# Designing a minibinder against a P-II family nitrogen regulator

The target is a P-II family nitrogen regulator from Bacteroidota.

Target sequence: MKKIEAIIRRSKYRIVKEALHQQGISFFSYWDVTGVGNEQKGSVYRGVSYSTSDIQRRYLSIVVNDEYEQIAINAILTAAKTGEVGDGKIFVSDIKEAYRIRTSEQGNATI

Starting binder: GRLTFREALELAEDVAENGTPEDLYSLMLILFDHIDDVIDKQEINVFGKNNEEMFELAAKYFSEEAQKRYRKLYKRAKKIIKEWKENQ

Predicted complex (target, then binder):
């Protein structure tokens, strides 16, 4: 089991969701996050203060069985990419175990 | 809070002439965030689209003046930022 976390532009979420659904990946959570990028400069230019600290991205959290890992990653990459800075990132981690709360069932069948 | 699209556009035009590429990059991210708001709210299909194409699909939600100024700014900013990144 793998956890796939993606930070993407909000404008790309709907087409990422559709791409994942087309691959049979329908269980995931999302929320908006505020992040600090590599540009960490708050700036004042001619008396106007601005920063990128209010820019929001969409975070997706997806747990899939191993056979769906690359399928999910490719769907996200293809749907979310503009080829320019700010496209976001995907992180992949191992999940030791999953449980269905309703039944206490565990394992690959719960996801 | 966040600059409006028009405030960020005006500032970015001035920074492109008189400021740094780093500041211009930050202002372009703010402009992209406003375009993203429109795309998300209006549910515009942007599959396979780059930033320039995404703006064009959203353009009718901005004034004709803002459209003309943004197009000019984006072309200039893309060149400045590309050269800046290549020299780092």
């Amino acid at each position: 089991m793998k956890k796939i976390e993606a930070i993407i532009r909000r404008s790309k979420y709907r087409i990422v969701k559709e791409a994942l659904h087309q691959q049979g990946i329908s269980f995931f959570s999302y929320w908006d996050v505020t992040g600090v990028g590599n540009e960490q400069k708050g700036s004042v230019y001619r008396g106007v203060s601005y920063s990128t600290s209010d820019i929001q991205r969409r975070y997706l959290s997806i747990v899939v069985n191993d056979e769906y890992e690359q399928i999910a990653i490719n769907a996200i990459l293809t749907a979310a990419k503009t080829g320019e800075v700010g496209d976001g990132k995907i992180f992949v981690s191992d999940i030791k175990e999953a449980y269905r709360i309703r039944t206490s069932e565990q394992g690959n069948a719960t996801i | 809070g966040r600059l409006t699209f028009r405030e960020a556009l005006e500032l970015a035009e001035d920074v492109a002439e008189n400021g740094t590429p780093e500041d211009l990059y930050s202002l372009m991210l703010i402009l992209f965030d406003h375009i993203d708001d429109v795309i998300d709210k209006q549910e515009i299909n942007v599959f396979g689209k780059n930033n320039e194409e995404m703006f064009e699909l959203a353009a009718k939600y901005f004034s004709e003046e803002a459209q003309k100024r943004y197009r000019k700014l984006y072309k200039r900013a893309k060149k400045i930022i590309k050269e800046w990144k290549e020299n780092q």

All structures and outcomes here come from a structure prediction model rather than measurement, and real binding may differ.

## Target E84 and the loop around Y45 and Y50

Q: Step 1 makes the change K78R in the binder's helix 4. What happens?

A: Predicted binding is about the same, so the starting design remains the current lead. K78 only grazes target E84, and arginine, though also positive, finds no lasting partner.

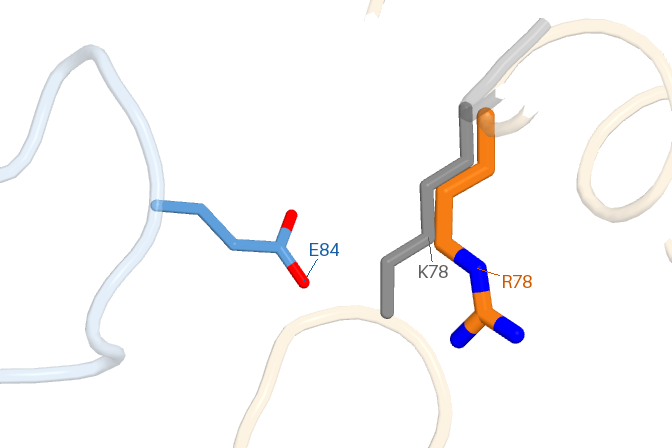
K78R near target E84, with the old side chain in gray, the new one in orange and target residues in blue. In every panel, a dashed line is a polar contact in that particular model; only those that persist from model to model count as bonds in the text.

Q: Step 2 pairs L27M in helix 2 with K49L in a binder loop. How does it fare?

A: The variant is less likely to bind, by the model, and is dropped. L27 rests against target Y50, and K49 makes a backbone hydrogen bond to target K12. The model cannot place the variant reliably, so its contacts are unknown and neither change can be singled out.

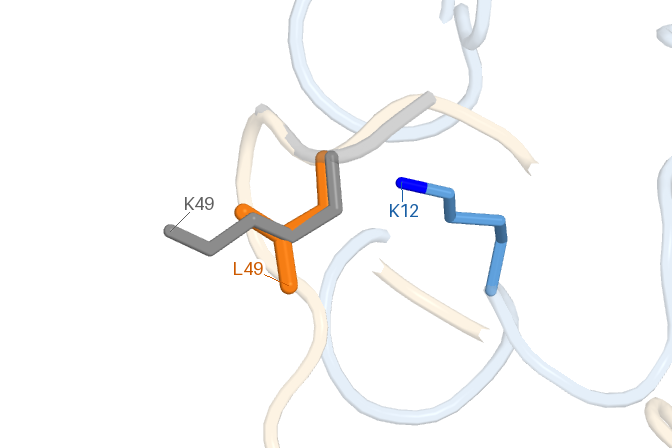
K49L beside target K12.

Q: What do D14E in helix 1 and M54I in helix 3 do in step 3?

A: They are predicted to destabilize the complex and are not kept. D14 lies against target Y45 and forms a salt bridge with target R46, while M54 touches target K12. The new arrangement is uncertain, but a longer acid or a branched side chain may fit these spots poorly.

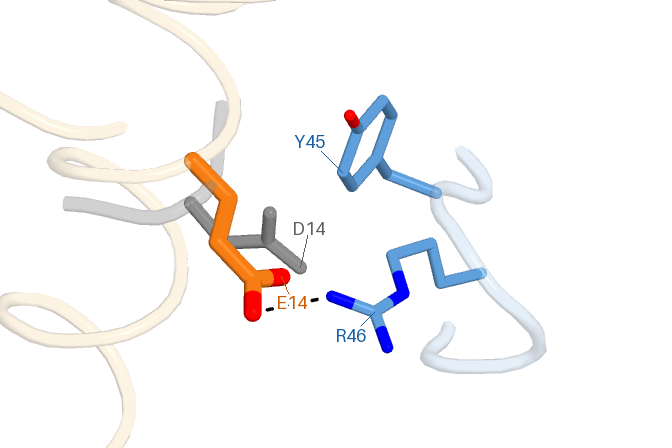
D14E with target Y45 and R46.

Q: Step 4 combines D23E in helix 2 with N51E in helix 3. What is the result?

A: This design is predicted to bind more tightly and becomes the current lead. E51 trades asparagine's hydrogen bonds to target R9 and E84 for a salt bridge with R9, although it sits near the like charge of E84. E23 gives up aspartate's hydrogen bond to target Y50, and binder I30 gains contact with target S51 and T52. The salt bridge may help, but the changes are not tested separately.

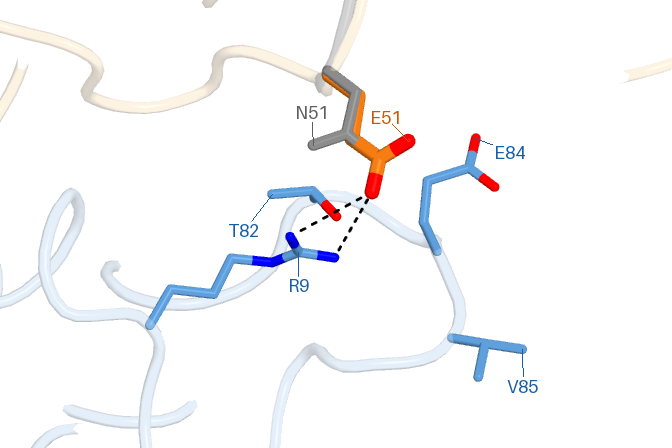
N51E among target R9, T82, E84 and V85.

Q: Step 5 removes a charge from helix 2 with E22Q. Does it matter?

A: The model sees little difference, and E22 stays. Either side chain only brushes target Q40, which suggests that this charge contributes little.

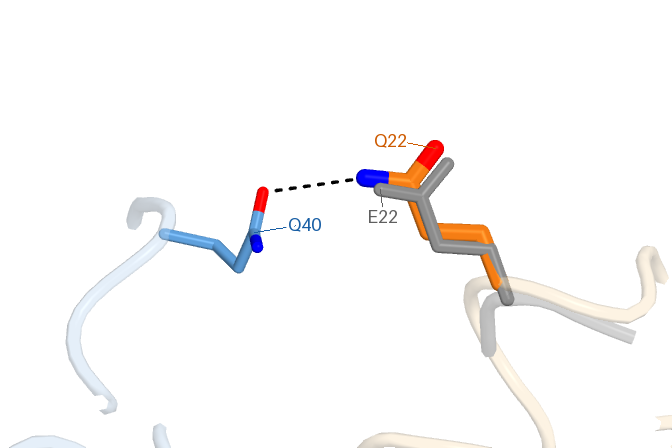
E22Q near target Q40.

## Binder position 11 and target Y45, V48 and Y50

Q: In step 6, L11R in helix 1 comes with F47L in the binder loop. What follows?

A: The pair is predicted to bind much more weakly and is discarded. L11 nestles among target Y45, V48 and Y50, while F47 touches target I15 and A79. No dependable binding geometry emerges. A charged arginine plausibly suits leucine's nonpolar surroundings badly, though F47L may contribute.

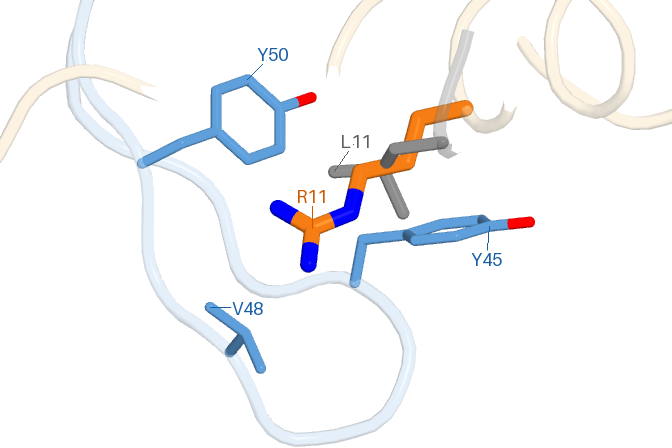
L11R with target Y45, V48 and Y50.

Q: And step 7, with L11Q plus I30L in helix 2?

A: By the model, this variant is far less likely to bind, so the current lead stands. Its placement is again unreliable. Glutamine is neutral but polar, so the trouble at position 11 may go beyond charge. Leucine could also disturb the fit that I30 has against target Y50, S51 and T52.

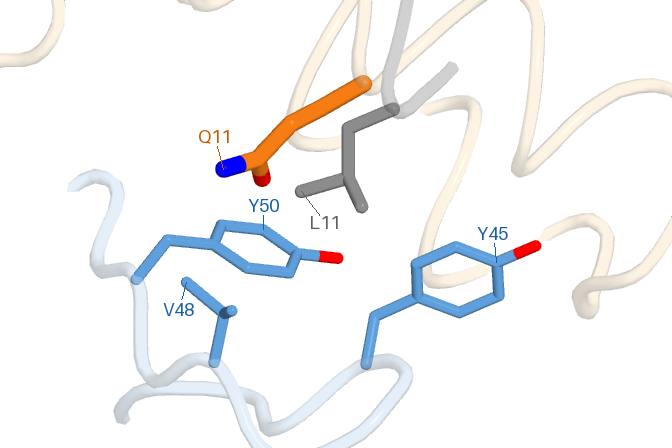
L11Q with target Y45, V48 and Y50.

Q: Step 8 joins L11R to L27S. How does the complex respond?

A: The changes are predicted to destabilize it greatly and are rejected. Both replace leucines that touch target Y50, and the model settles on no clear position for the binder. Large losses in steps 6 to 8 suggest that position 11 needs a hydrophobic side chain, although it is never changed alone.

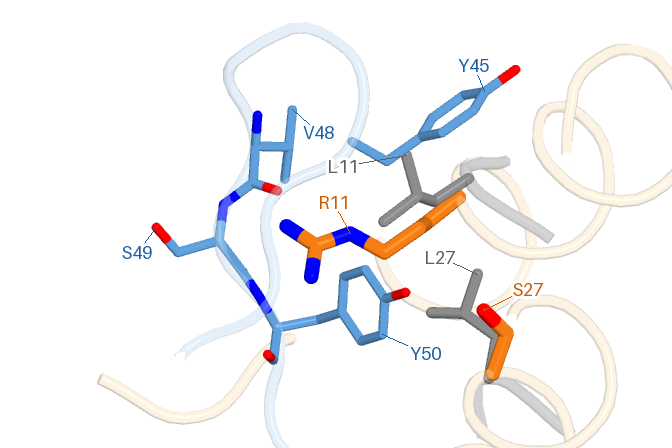
L11R and L27S, with the variant laid onto the earlier design's pose, near target Y45, V48, S49 and Y50.

## The target stretch from R9 to I15

Q: Step 9 introduces D37F in helix 2 and F47E in the loop. What is the outcome?

A: Together they are predicted to stabilize the complex, giving a new current lead. F37 lies against target R10 in place of aspartate's salt bridge; aromatic rings can pair well with arginine. E47 keeps contact with target I15 but not A79. Binder D40 also moves against R10, and binder D36 gains a salt bridge with target R9. The credit cannot be divided between the changes.

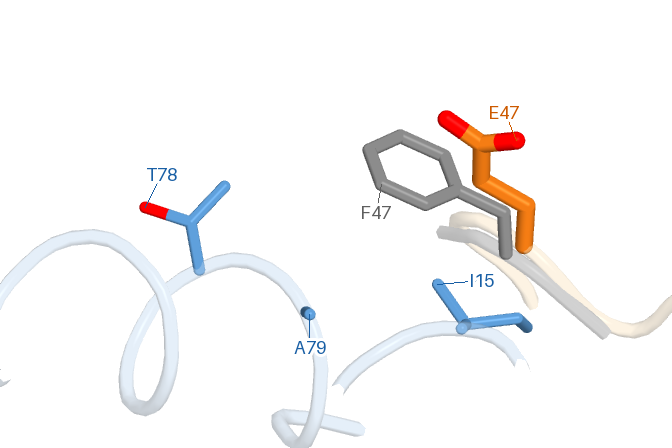
F47E near target I15, T78 and A79.

Q: What about E43W, in the same binder loop, in step 10?

A: Predicted binding hardly shifts, and E43 is retained. Tryptophan touches target R14 as glutamate does and adds a backbone hydrogen bond to it, with no evident benefit.

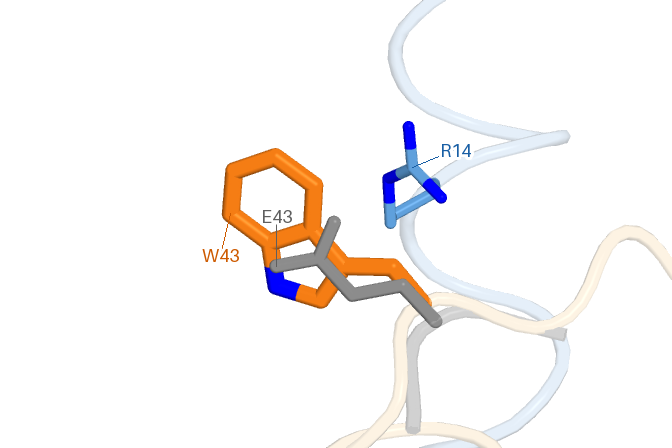
E43W beside target R14.

Q: Step 11 tries M54F in helix 3 with Y74L in helix 4. How does it do?

A: It is predicted to bind more weakly and is set aside. M54 fits against target K12 and T82, whereas F54 only skims S11 and K12. L74 loses tyrosine's faint contact with target E84. Binder E22 gains a salt bridge with target K41, but binder D36 loses its bridge to R9 and binder V46 its backbone bond to K12. Flexible methionine may fit better than either phenylalanine or the isoleucine of step 3, though neither is tested alone.

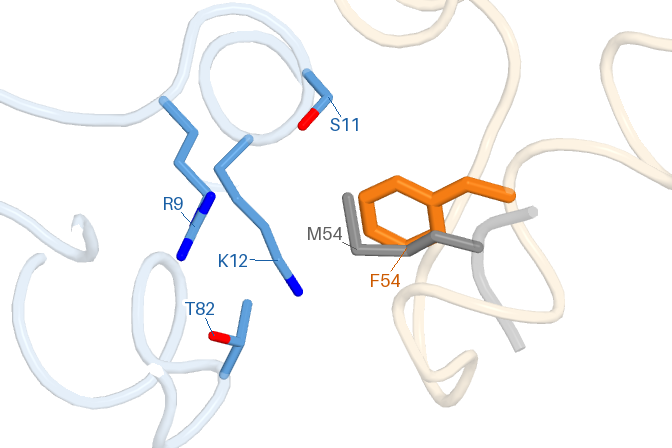
M54F among target R9, S11, K12 and T82.

Q: Step 12 changes only I39N, in helix 2. What does that do?

A: It makes the design less likely to bind, by the model, so I39 stays. Isoleucine sits snugly against target S11, which asparagine hardly reaches. Nearby contacts rearrange, and binder D36 and E51 both lose their salt bridges with target R9. A larger nonpolar side chain probably helps hold this region in register.

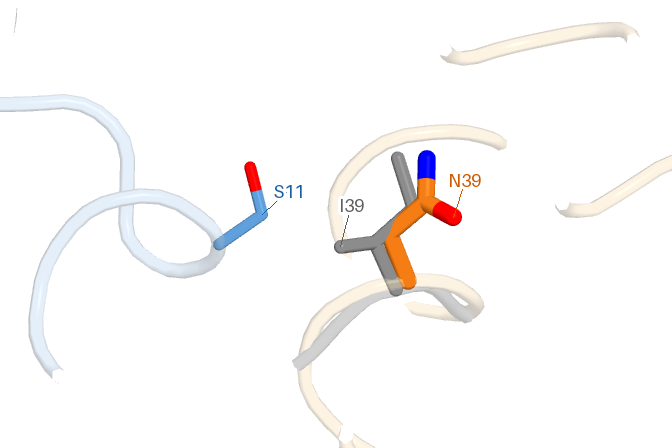
I39N beside target S11.

## Helix 2 and the binder loop that follows it

Q: Step 13 adds aromatic rings through E23Y and K49W. What does the model give?

A: Much weaker binding is predicted, and the pair is dropped. Y23 reaches target Y45 and makes a backbone hydrogen bond with target Y50, residues that glutamate only grazes. W49 keeps the backbone bond to target K12, while binder I30 loses target T52. These contacts do not explain so large a loss.

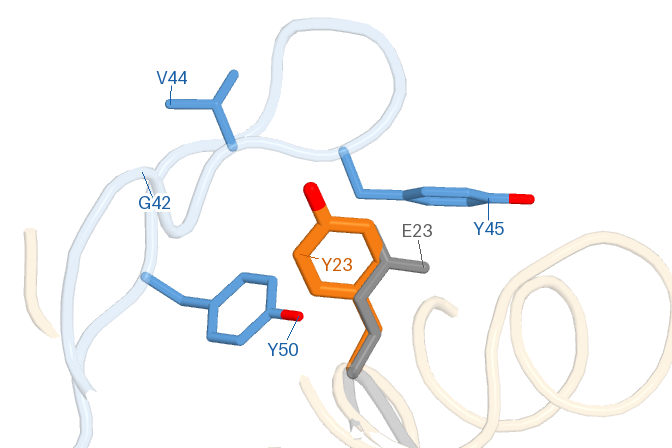
E23Y near target G42, V44, Y45 and Y50.

Q: What comes of Y25K, in helix 2, in step 14?

A: The design is more likely to bind, by the model, and takes over as the current lead. Lysine touches target V85 just as tyrosine does, so the contacts leave the gain unexplained. Its positive charge might suit the nearby acidic residues of the target.

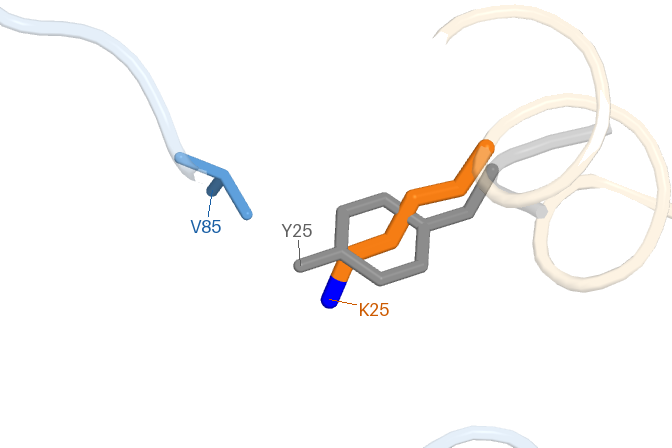
Y25K beside target V85.

Q: Step 15 alters the loop with I44E and E47Y. What is the effect?

A: The complex is predicted to be destabilized, and neither change is kept. E44 makes a backbone hydrogen bond with target R14, where isoleucine has no lasting contact, and Y47 extends from target I15 to T78 and A79. However, binder L11, F37 and M54 lose contact with target Y50, R10 and T82, respectively. The local gains may pull the binder out of position elsewhere.

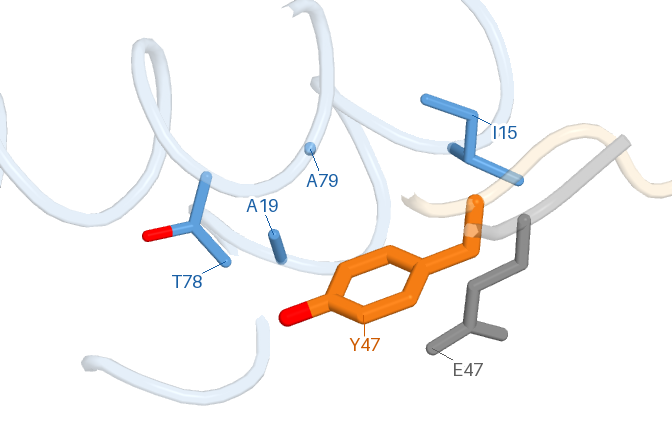
E47Y near target I15, A19, T78 and A79.

Q: How do S26E and I39L, both in helix 2, perform in step 16?

A: Predicted binding is essentially level, so the current lead is unchanged. E26 keeps serine's contact with target Y50 and adds T52. L39 holds on to target S11, consistent with a preference for nonpolar bulk there. Binder D36 switches its salt bridge from target R9 to R10, and binder M54 loses target T82, so gains and losses may cancel.

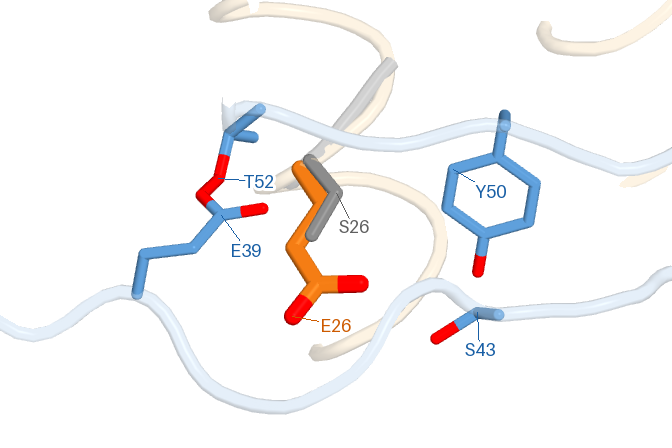
S26E among target E39, S43, Y50 and T52.

## The target's arginines

Q: Step 17 shrinks two binder side chains with F32L and E43A. What happens?

A: The model predicts weaker binding, and both are left behind. In helix 2, L32 loses phenylalanine's light touch on target R9. A43 still contacts target R14 but has no charge to complement it. Charge alone is a doubtful explanation, since neutral tryptophan is tolerated in step 10; lost bulk at either position may matter.

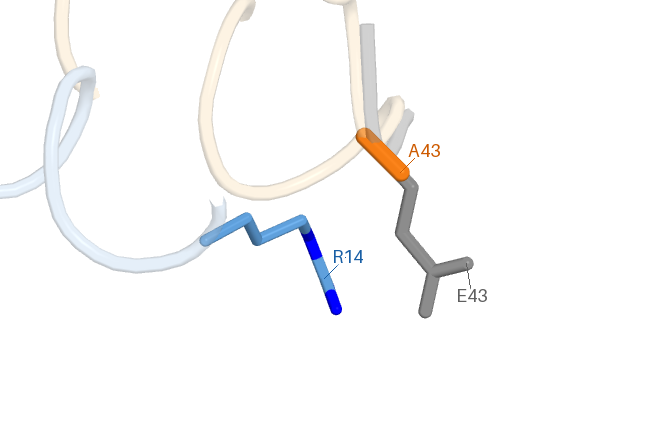
E43A beside target R14.

Q: Step 18 moves an acid along helix 2 with S26D and D33S. How does that turn out?

A: The pair is predicted to stabilize the complex and is carried into the current lead. Position 26 shifts its contact from target Y50 to T52. S33 stays against target I55 but gives up the salt bridge with target R10, which binder D40 now takes up. D40 may be the better placed partner, although either change could account for the gain.

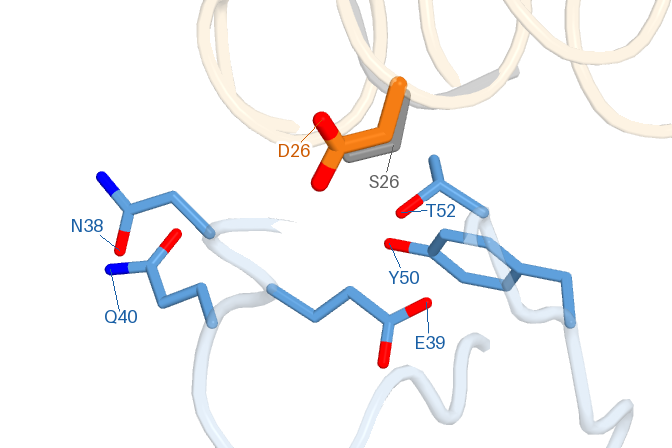
S26D among target N38, E39, Q40, Y50 and T52.

Q: What do V15L in helix 1 and D40Q in helix 2 do in step 19?

A: They leave the design less likely to bind, by the model, and are not adopted. L15 touches target Y45 as valine does. Binder D40 forms salt bridges with target R10 and R58, whereas glutamine offers just a hydrogen bond to R10. Binder F37 also loses R10, and binder M54 loses target T82. The missing charge is the likelier cause, though it is not isolated.

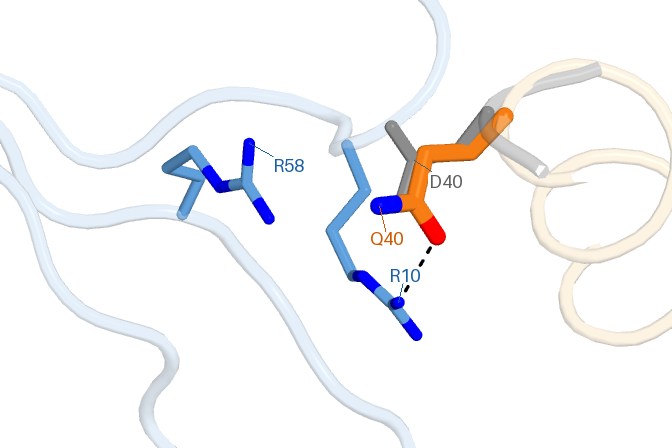
D40Q with target R10 and R58.

## The whole interface

The best design overall comes from step 18 and carries D23E, Y25K, S26D, D33S, D37F, F47E and N51E. It is predicted to bind much more tightly than the starting design, and the model is confident of its interface.

Final binder: GRLTFREALELAEDVAENGTPEELKDLMLILFSHIDFVIDKQEINVEGKNEEEMFELAAKYFSEEAQKRYRKLYKRAKKIIKEWKENQ

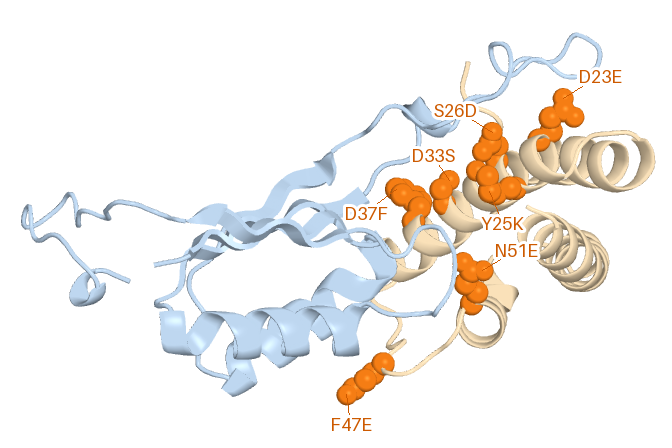
The final complex, with the target in pale blue, the binder in pale orange and side chains that differ from the start as orange spheres.

## What this target wants from a binder

The predictions favor hydrophobic side chains against the target loop bearing Y45, V48 and Y50, supplied by binder L11, V15, L27 and I30. Every variant with a polar or charged residue at position 11 fares far worse, always alongside another change.

They also favor well placed acids facing the target's arginines: binder D14 for R46, D36 and E51 for R9, D40 for R10 and R58, and E43 for R14, where tryptophan also serves. Not every nearby position needs an acid, as the favored design has aromatic F37 against R10 and a small serine at position 33.

Elsewhere, the model prefers a nonpolar side chain at binder position 39 against target S11, flexible M54 against target K12 and T82, and lysine over tyrosine at position 25. Binder V46 and K49 hold target K12 through backbone hydrogen bonds.

The predictions argue against putting polar residues at positions 11 and 39, neutralizing D40, or adding large rings merely to reach more surface. Variants with new aromatics at positions 23, 47, 49 or 54 are all predicted to bind more weakly, even when they gain contacts, though each carries more than one change.